A tryptophan sits next to last in the chain of our target, a DUF3572 domain-containing protein from Rhodobacterales. Its broad ring marks one end of a site that runs from the C-terminal tail onto a surface of helices. The binder is a nanobody, and both chains are numbered sequentially, without an antibody scheme.

The target: MLQEEAEIVALNALTWLASEGLLDAFQGATGADRSQIAAAAGQPEFLGAVLDFVLMRDDWVQGVCDAQDLPYEGLLRARAALPGGDLPHWT

The starting nanobody: QLQLVESGGGLVQAGGSLRLSCTASGSTSAMGWFRQGPGKEREFVAYIYSAGDSTYYADSVKGRFTISRDNAKNTLYLQMNSLKSEDTAVYYCAAKSLRGFSTELVWGKGTRVTVSS

Here is the predicted structure of the unmutated complex.
């Protein structure tokens, strides 16, 4: 998956969080402010954090994937294509 | 802040088994195990996402180690079977923090595993 495709997946996930009333919870978990949310398209690190937040719960993953007609593996590929998503390189 | 506490390390004979645990003080998107043997650099062992069943293993442990988690308890496990002397190390739990969009990991203090011949 290209980074540009992954950014679209994350932006749609952010829209889903907003529609589900989860933006306050996202802000509490990440420390994000409203200006960062408004500028999300220019911030690949922020978009990676959006997917990390979704990946905390199976029901959130299901909702995001259903809204985008995206398989679960597609969500993981999107996370891996954004900054900080390459888990074997944690070291 | 997120805190990680490992347990389950000890002395075991080659061919034996151990199960490590790591309890997190809160939820995280992914958790993993790393290890550092005597005179060696810290190396990746395994990771698991909190959602779904996706796991990844270092080649040196595939087929012998199994990573798993219990989200209700915020607990990560590493089942280590067919242990070898090369598995002797301090084993560290690690998790990704969501705060500040940092790529830095949160680390536990480690639990020692010694595999004797």
């Amino acid at each position: 998956m290209l980074q540009e495709e992954a950014e679209i997946v994350a932006l749609n996930a952010l829209t889903w969080l907003a529609s589900e009333g989860l933006l306050d919870a996202f802000q509490g978990a990440t420390g994000a402010d409203r200006s960062q949310i408004a500028a999300a398209a220019g911030q690949p690190e922020f978009l990676g954090a959006v997917l990390d937040f979704v990946l905390m719960r199976d029901d959130w993953v299901q909702g995001v994937c259903d809204a985008q007609d995206l398989p679960y593996e597609g969500l993981l590929r999107a996370r891996a294509a954004l900054p900080g998503g390459d888990l074997p390189h944690w070291t | 802040q997120l805190q990680l506490v490992e347990s389950g390390g000890g002395l075991v004979q080659a061919g034996g088994s151990l199960r490590l645990s790591c309890t997190a003080s809160g939820s995280t998107s992914a958790m993993g195990w790393f290890r550092q043997g005597p005179g060696k650099e810290r190396e990746f062992v395994a990771y698991i996402y909190s959602a779904g069943d996706s796991t990844y293993y270092a080649d040196s442990v595939k087929g012998r180690f199994t990573i798993s988690r219990d989200n209700a308890k915020n607990t990560l496990y590493l089942q280590m079977n067919s242990l070898k002397s090369e598995d002797t190390a301090v084993y560290y739990c690690a998790a990704k923090s969501l705060r500040g969009f940092s790529t830095e990991l949160v680390w536990g203090k480690g639990t020692r595993v010694t595999v004797s011949s």

Every structure here, and every verdict on whether binding rises, falls or holds, comes from computation rather than measurement. Each mutant is made from the best design so far, the incumbent, and compared with it.

## Position 53

We begin with Asp53Val, which leaves predicted affinity about the same. The binder's aspartate only grazes target Tyr72, and so does the valine. With so little contact, trading a charge for a hydrophobic branch seems to matter little. The starting design stays.

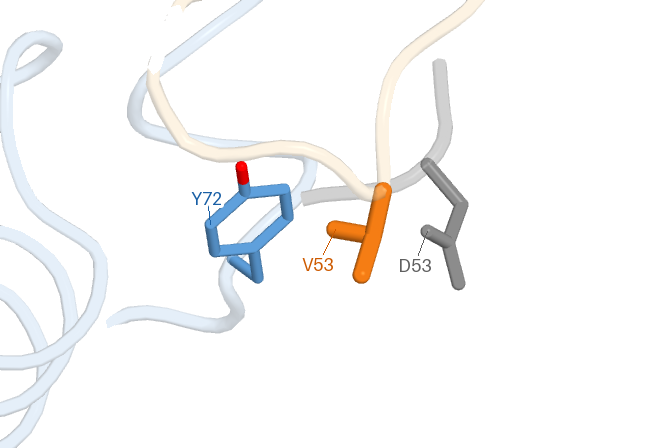
Asp53Val beside target Tyr72, with the old side chain gray, the new one orange and the target blue. In every panel, a dashed line is a polar contact in that particular model; only those that persist from model to model count as bonds in the text.

## Positions 53 and 101

Asp53Gly/Phe101Val is predicted to strengthen binding greatly, and becomes the incumbent. Gly53 still only brushes target Tyr72. Phe101 lay against target Thr30, Ala32, Gln36, Phe46 and Ala49, whereas the smaller valine meets Gln36, Ala40 and Phe46.

The surrounding binder loop adjusts: Leu98 trades target Ala29 and Asp52 for Ala49, Arg99 loses its hydrogen bond to the backbone of target Gly28, and Thr103 now touches and hydrogen-bonds to target Asp52. Removing the ring may let the loop settle better, but glycine also frees the backbone, so neither edit can take sole credit.

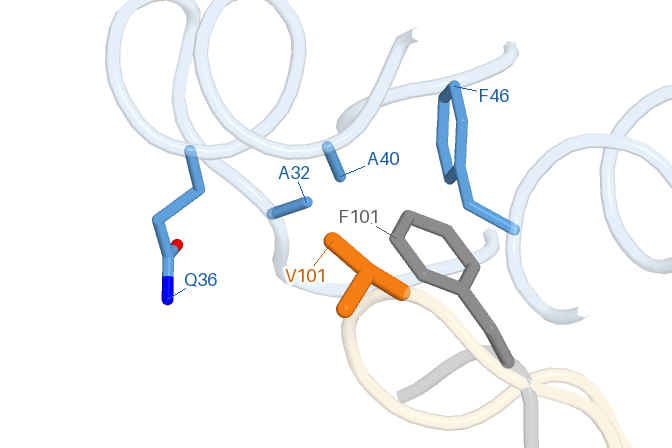
Phe101Val, with the old binder laid onto the new pose, near target Ala32, Gln36, Ala40 and Phe46.

## Position 104

Glu104Tyr performs on a par with the incumbent in silico and is not kept. The glutamate skims target Trp90, while the tyrosine finds no lasting partner. Binder Thr103 stops resting against target Asp52, apparently at little cost.

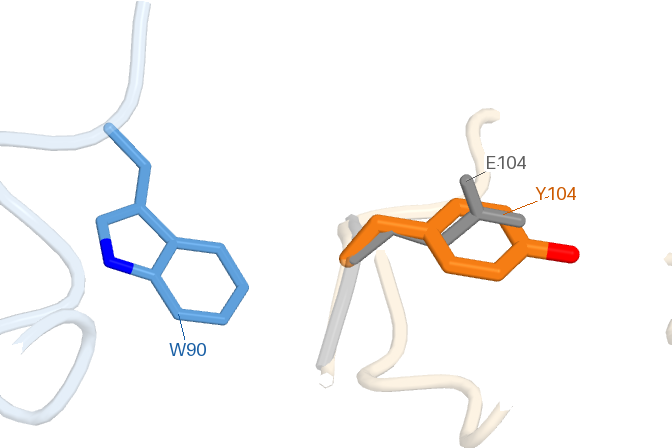
Glu104Tyr and target Trp90.

## Position 50

With Ser50Lys, predicted affinity decreases. The serine lies at the fringe of target Leu55, Met56 and Asp58, and the lysine leans more fully on Met56. That closer contact does not explain the loss, though confining a long, charged side chain may carry a cost.

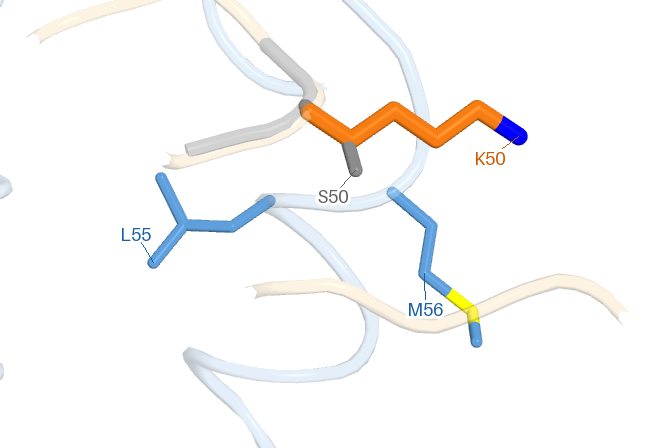
Ser50Lys beside target Leu55 and Met56.

## Position 97

Ser97Thr outperforms the incumbent in silico and replaces it. The serine had no stable contact, and the threonine only just reaches target Met56. Elsewhere, however, binder Ser27 settles against Met56, and binder Ala30 and Ala94 against target Trp90. The added methyl group may work indirectly, by shaping the loop.

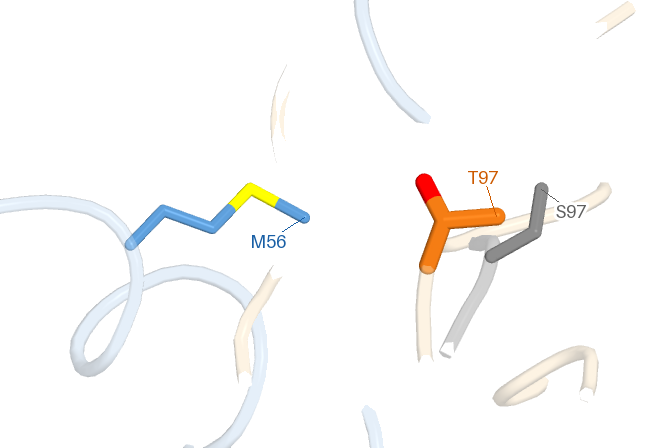
Ser97Thr and target Met56.

## Positions 27 and 50

Ser27Glu/Ser50Asp is predicted to weaken binding. Position 27 still lies against target Met56, and position 50 still grazes Leu55, but binder Ser29 loses a hydrogen bond to target Asp52. New acids may be unwelcome on a target surface already carrying Asp52 and Asp58, though we cannot separate their effects.

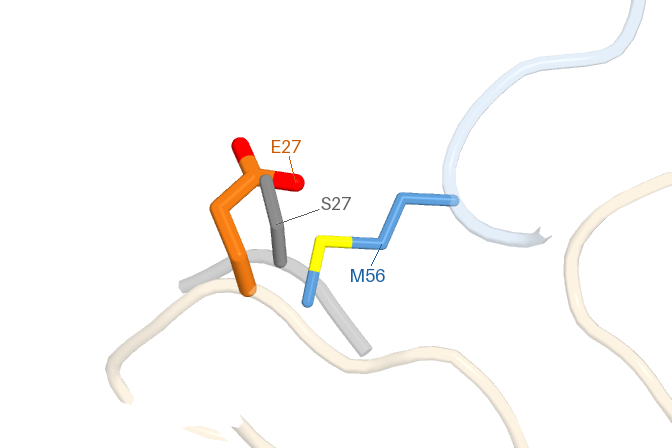
Ser27Glu beside target Met56.

## Position 96

Predicted affinity decreases sharply with Lys96Glu. Although close to the positive Arg79 of the target, the lysine hydrogen-bonds to the backbone of Gly84 and rests against Trp90. Glutamate does neither, and brings its negative charge near target Asp52, which also loses its bond to binder Ser29. The tail appears to need a hydrogen-bond donor here.

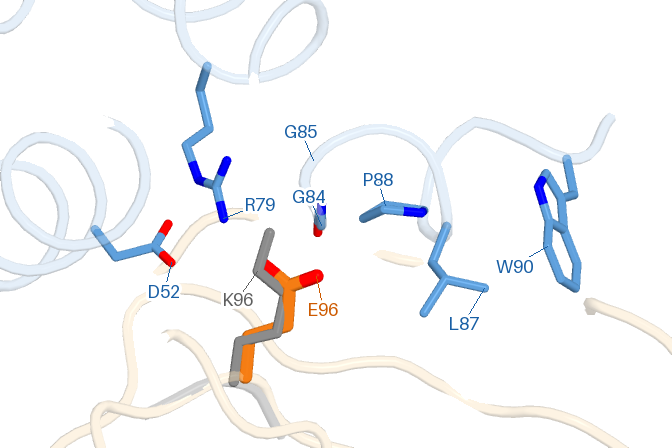
Lys96Glu among target residues including Asp52, Arg79, Gly84 and Trp90.

## Positions 29 and 101

Ser29Lys/Val101Leu underperforms by a wide margin in silico. In the incumbent, Ser29 hydrogen-bonds to target Asp52, and Val101 nestles against target Ala40 and Phe46. The mutant cannot be placed reliably, so its contacts are unknown. Both side chains grow, which makes crowding plausible at either position.

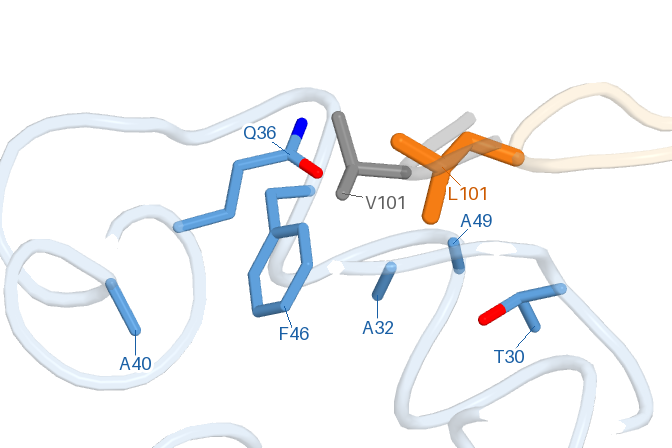
Val101Leu with target residues including Gln36, Ala40 and Phe46.

## Position 97 again

Thr97Val is predicted to weaken binding, so threonine stays. Valine has nearly the same shape but no hydroxyl. The light touch on target Met56 disappears, binder Ser27 and Leu98 also let go of Met56, and binder Thr103 loses a hydrogen bond to target Arg79. Since threonine also beats serine, the loop may benefit from having branch and hydroxyl together.

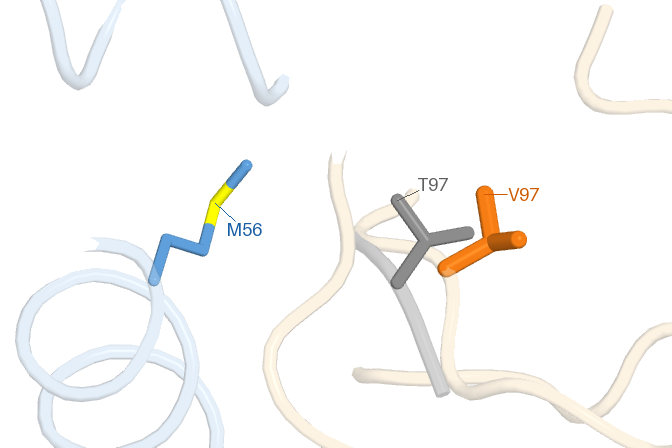
Thr97Val and target Met56.

## Position 56

Tyr56Asp makes little difference to predicted binding, and the incumbent stands. The binder's tyrosine has only a glancing contact with target Leu76, and the aspartate has none that persists. The ring seems to contribute little.

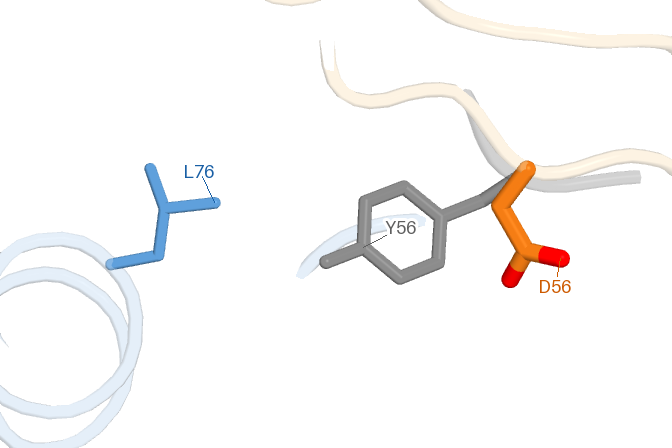
Tyr56Asp and target Leu76.

## Position 103

Thr103Lys is predicted to weaken binding severely. The threonine hydrogen-bonds to both Asp52 and Arg79 of the target, a role that suits a hydroxyl, which can donate and accept. No trustworthy pose emerges for the mutant. Lysine could pair with the aspartate in principle, but it may be too long, or be repelled by the arginine.

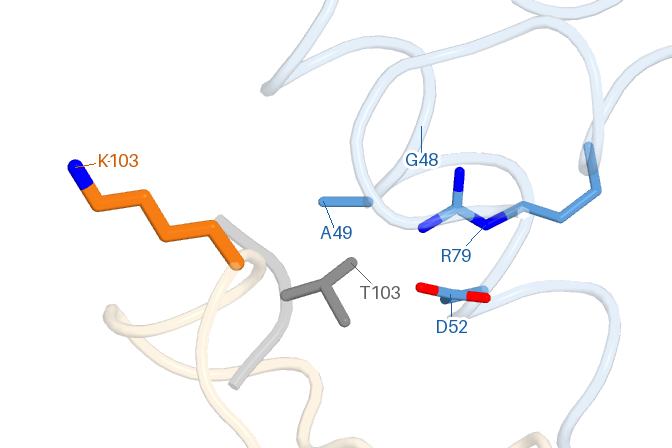
Thr103Lys, laid onto the earlier design's pose, with target Gly48, Ala49, Asp52 and Arg79.

## Position 31

Met31Leu underperforms in silico. Methionine's faint contact with target Trp90 is gone, and binder Trp107 parts from target Thr91. The branched leucine may fit less well within the nanobody, disturbing the surface that receives the tail.

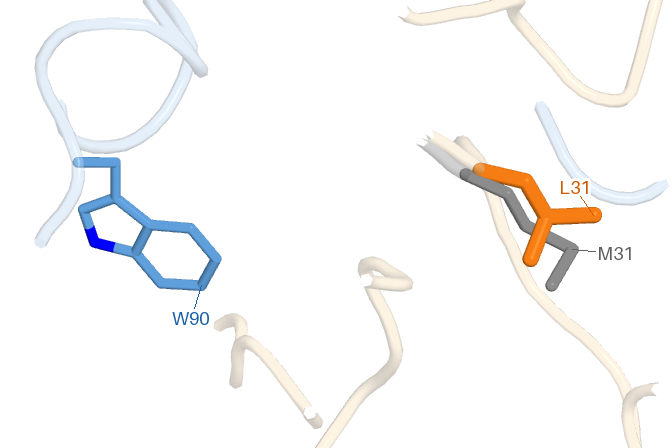
Met31Leu and target Trp90.

## Positions 28 and 29

For Thr28Leu/Ser29Arg, predicted affinity decreases steeply. Thr28 lightly touches target Leu55 and Met56, while Ser29 holds its hydrogen bond to target Asp52. The mutant's placement is too uncertain to show what replaces these contacts. A long, positive residue at binder position 29 again accompanies a large loss, but again a second edit clouds the cause.

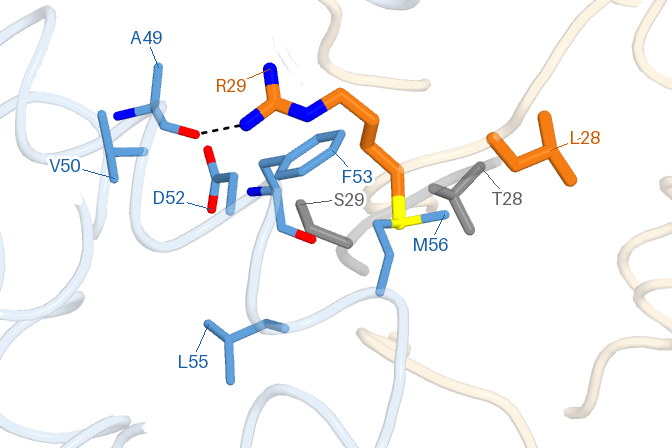
Thr28Leu/Ser29Arg with target residues including Asp52, Leu55 and Met56.

## Position 105

Leu105Asp is predicted to strengthen binding and is carried forward. The leucine lay against target Trp90, and the aspartate lies against Pro88 instead. Meanwhile, binder Lys96 is no longer close to the like charge of target Arg79. Perhaps the new acid draws the lysine away, relieving a repulsion.

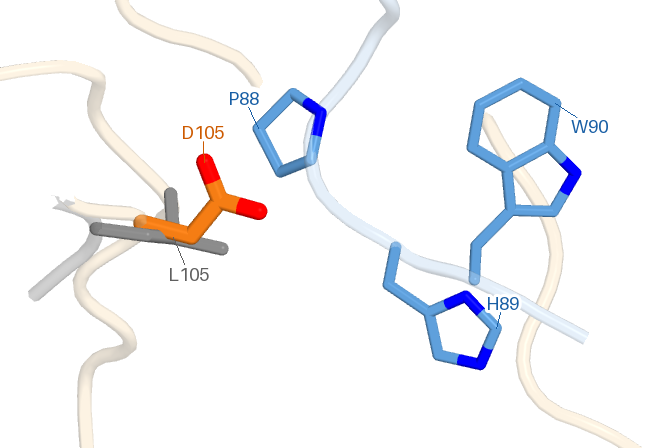
Leu105Asp beside target Pro88, His89 and Trp90.

## Position 29 alone

With Ser29Ile, predicted affinity decreases, and the serine stays. Isoleucine spreads across target Asp52, Leu55 and Met56, but gives up the hydrogen bond to Asp52. Binder Tyr49 and Ala51 lose their hold on Leu55, including the backbone hydrogen bond from Ala51. Binder Tyr47 and Leu98 gain contacts, apparently not enough to compensate.

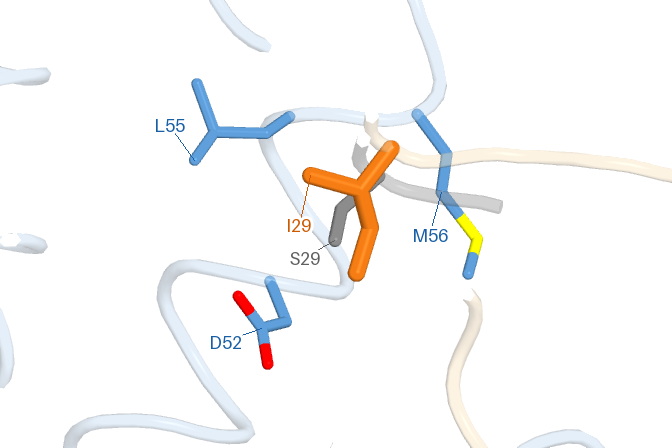
Ser29Ile beside target Asp52, Leu55 and Met56.

## Position 105 again

Asp105Ile underperforms the incumbent in silico. The isoleucine leaves target Pro88 for Trp90, where leucine sat, and binder Lys96 is once more near target Arg79. Binder Tyr47 also loses Pro88, while Tyr56 gains target Leu87. Both hydrophobic residues thus come with the same pairing of like charges, supporting the idea that aspartate helps position Lys96.

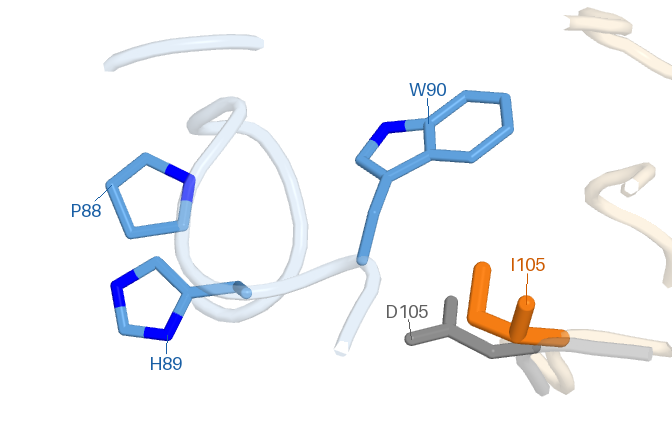
Asp105Ile beside target Pro88, His89 and Trp90.

## What the predictions favor

The best design carries Asp53Gly/Ser97Thr/Phe101Val/Leu105Asp. It far outperforms the start in silico, and its interface is modelled with confidence.

Its sequence: QLQLVESGGGLVQAGGSLRLSCTASGSTSAMGWFRQGPGKEREFVAYIYSAGGSTYYADSVKGRFTISRDNAKNTLYLQMNSLKSEDTAVYYCAAKTLRGVSTEDVWGKGTRVTVSS

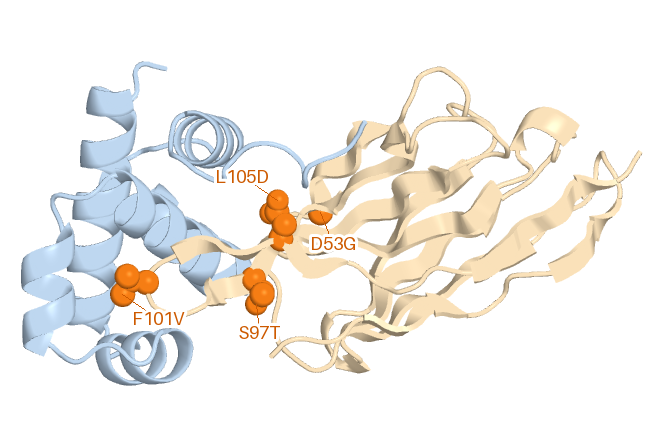
The final complex, with the target pale blue, the binder pale orange and side chains that differ from the start as orange spheres.

Along the target's helices, the predictions favor small hydroxyl side chains: binder Ser29 and Thr103 hydrogen-bond to Asp52, Thr103 also reaches Arg79, and Thr97 seems to support the loop. Hydrophobic contacts surround them, with binder Leu98 on target Ala49, Phe53 and Met56, a compact Val101 on Phe46, and Tyr49 on Leu55 and Leu76. The backbone of binder Ala51 and Gly52 fastens to target Leu55 and Asp58.

At the tail, they favor binder Lys96 donating to the backbone of target Gly84 and Asp86, with aspartate at binder position 105. The binder's aromatic Phe34, Phe44, Tyr47 and Trp107 cradle the target from Leu87 to Trp90.

Binder positions 56 and 104 tolerate the edits tried. The predictions argue against bulk at 29, lysine at 103, charge at 50, an acid at 96, leucine at 31, valine at 97 and aliphatic side chains at 105. Above all, they favor meeting the target's Asp52 with short hydrogen-bonding side chains instead of long positive ones.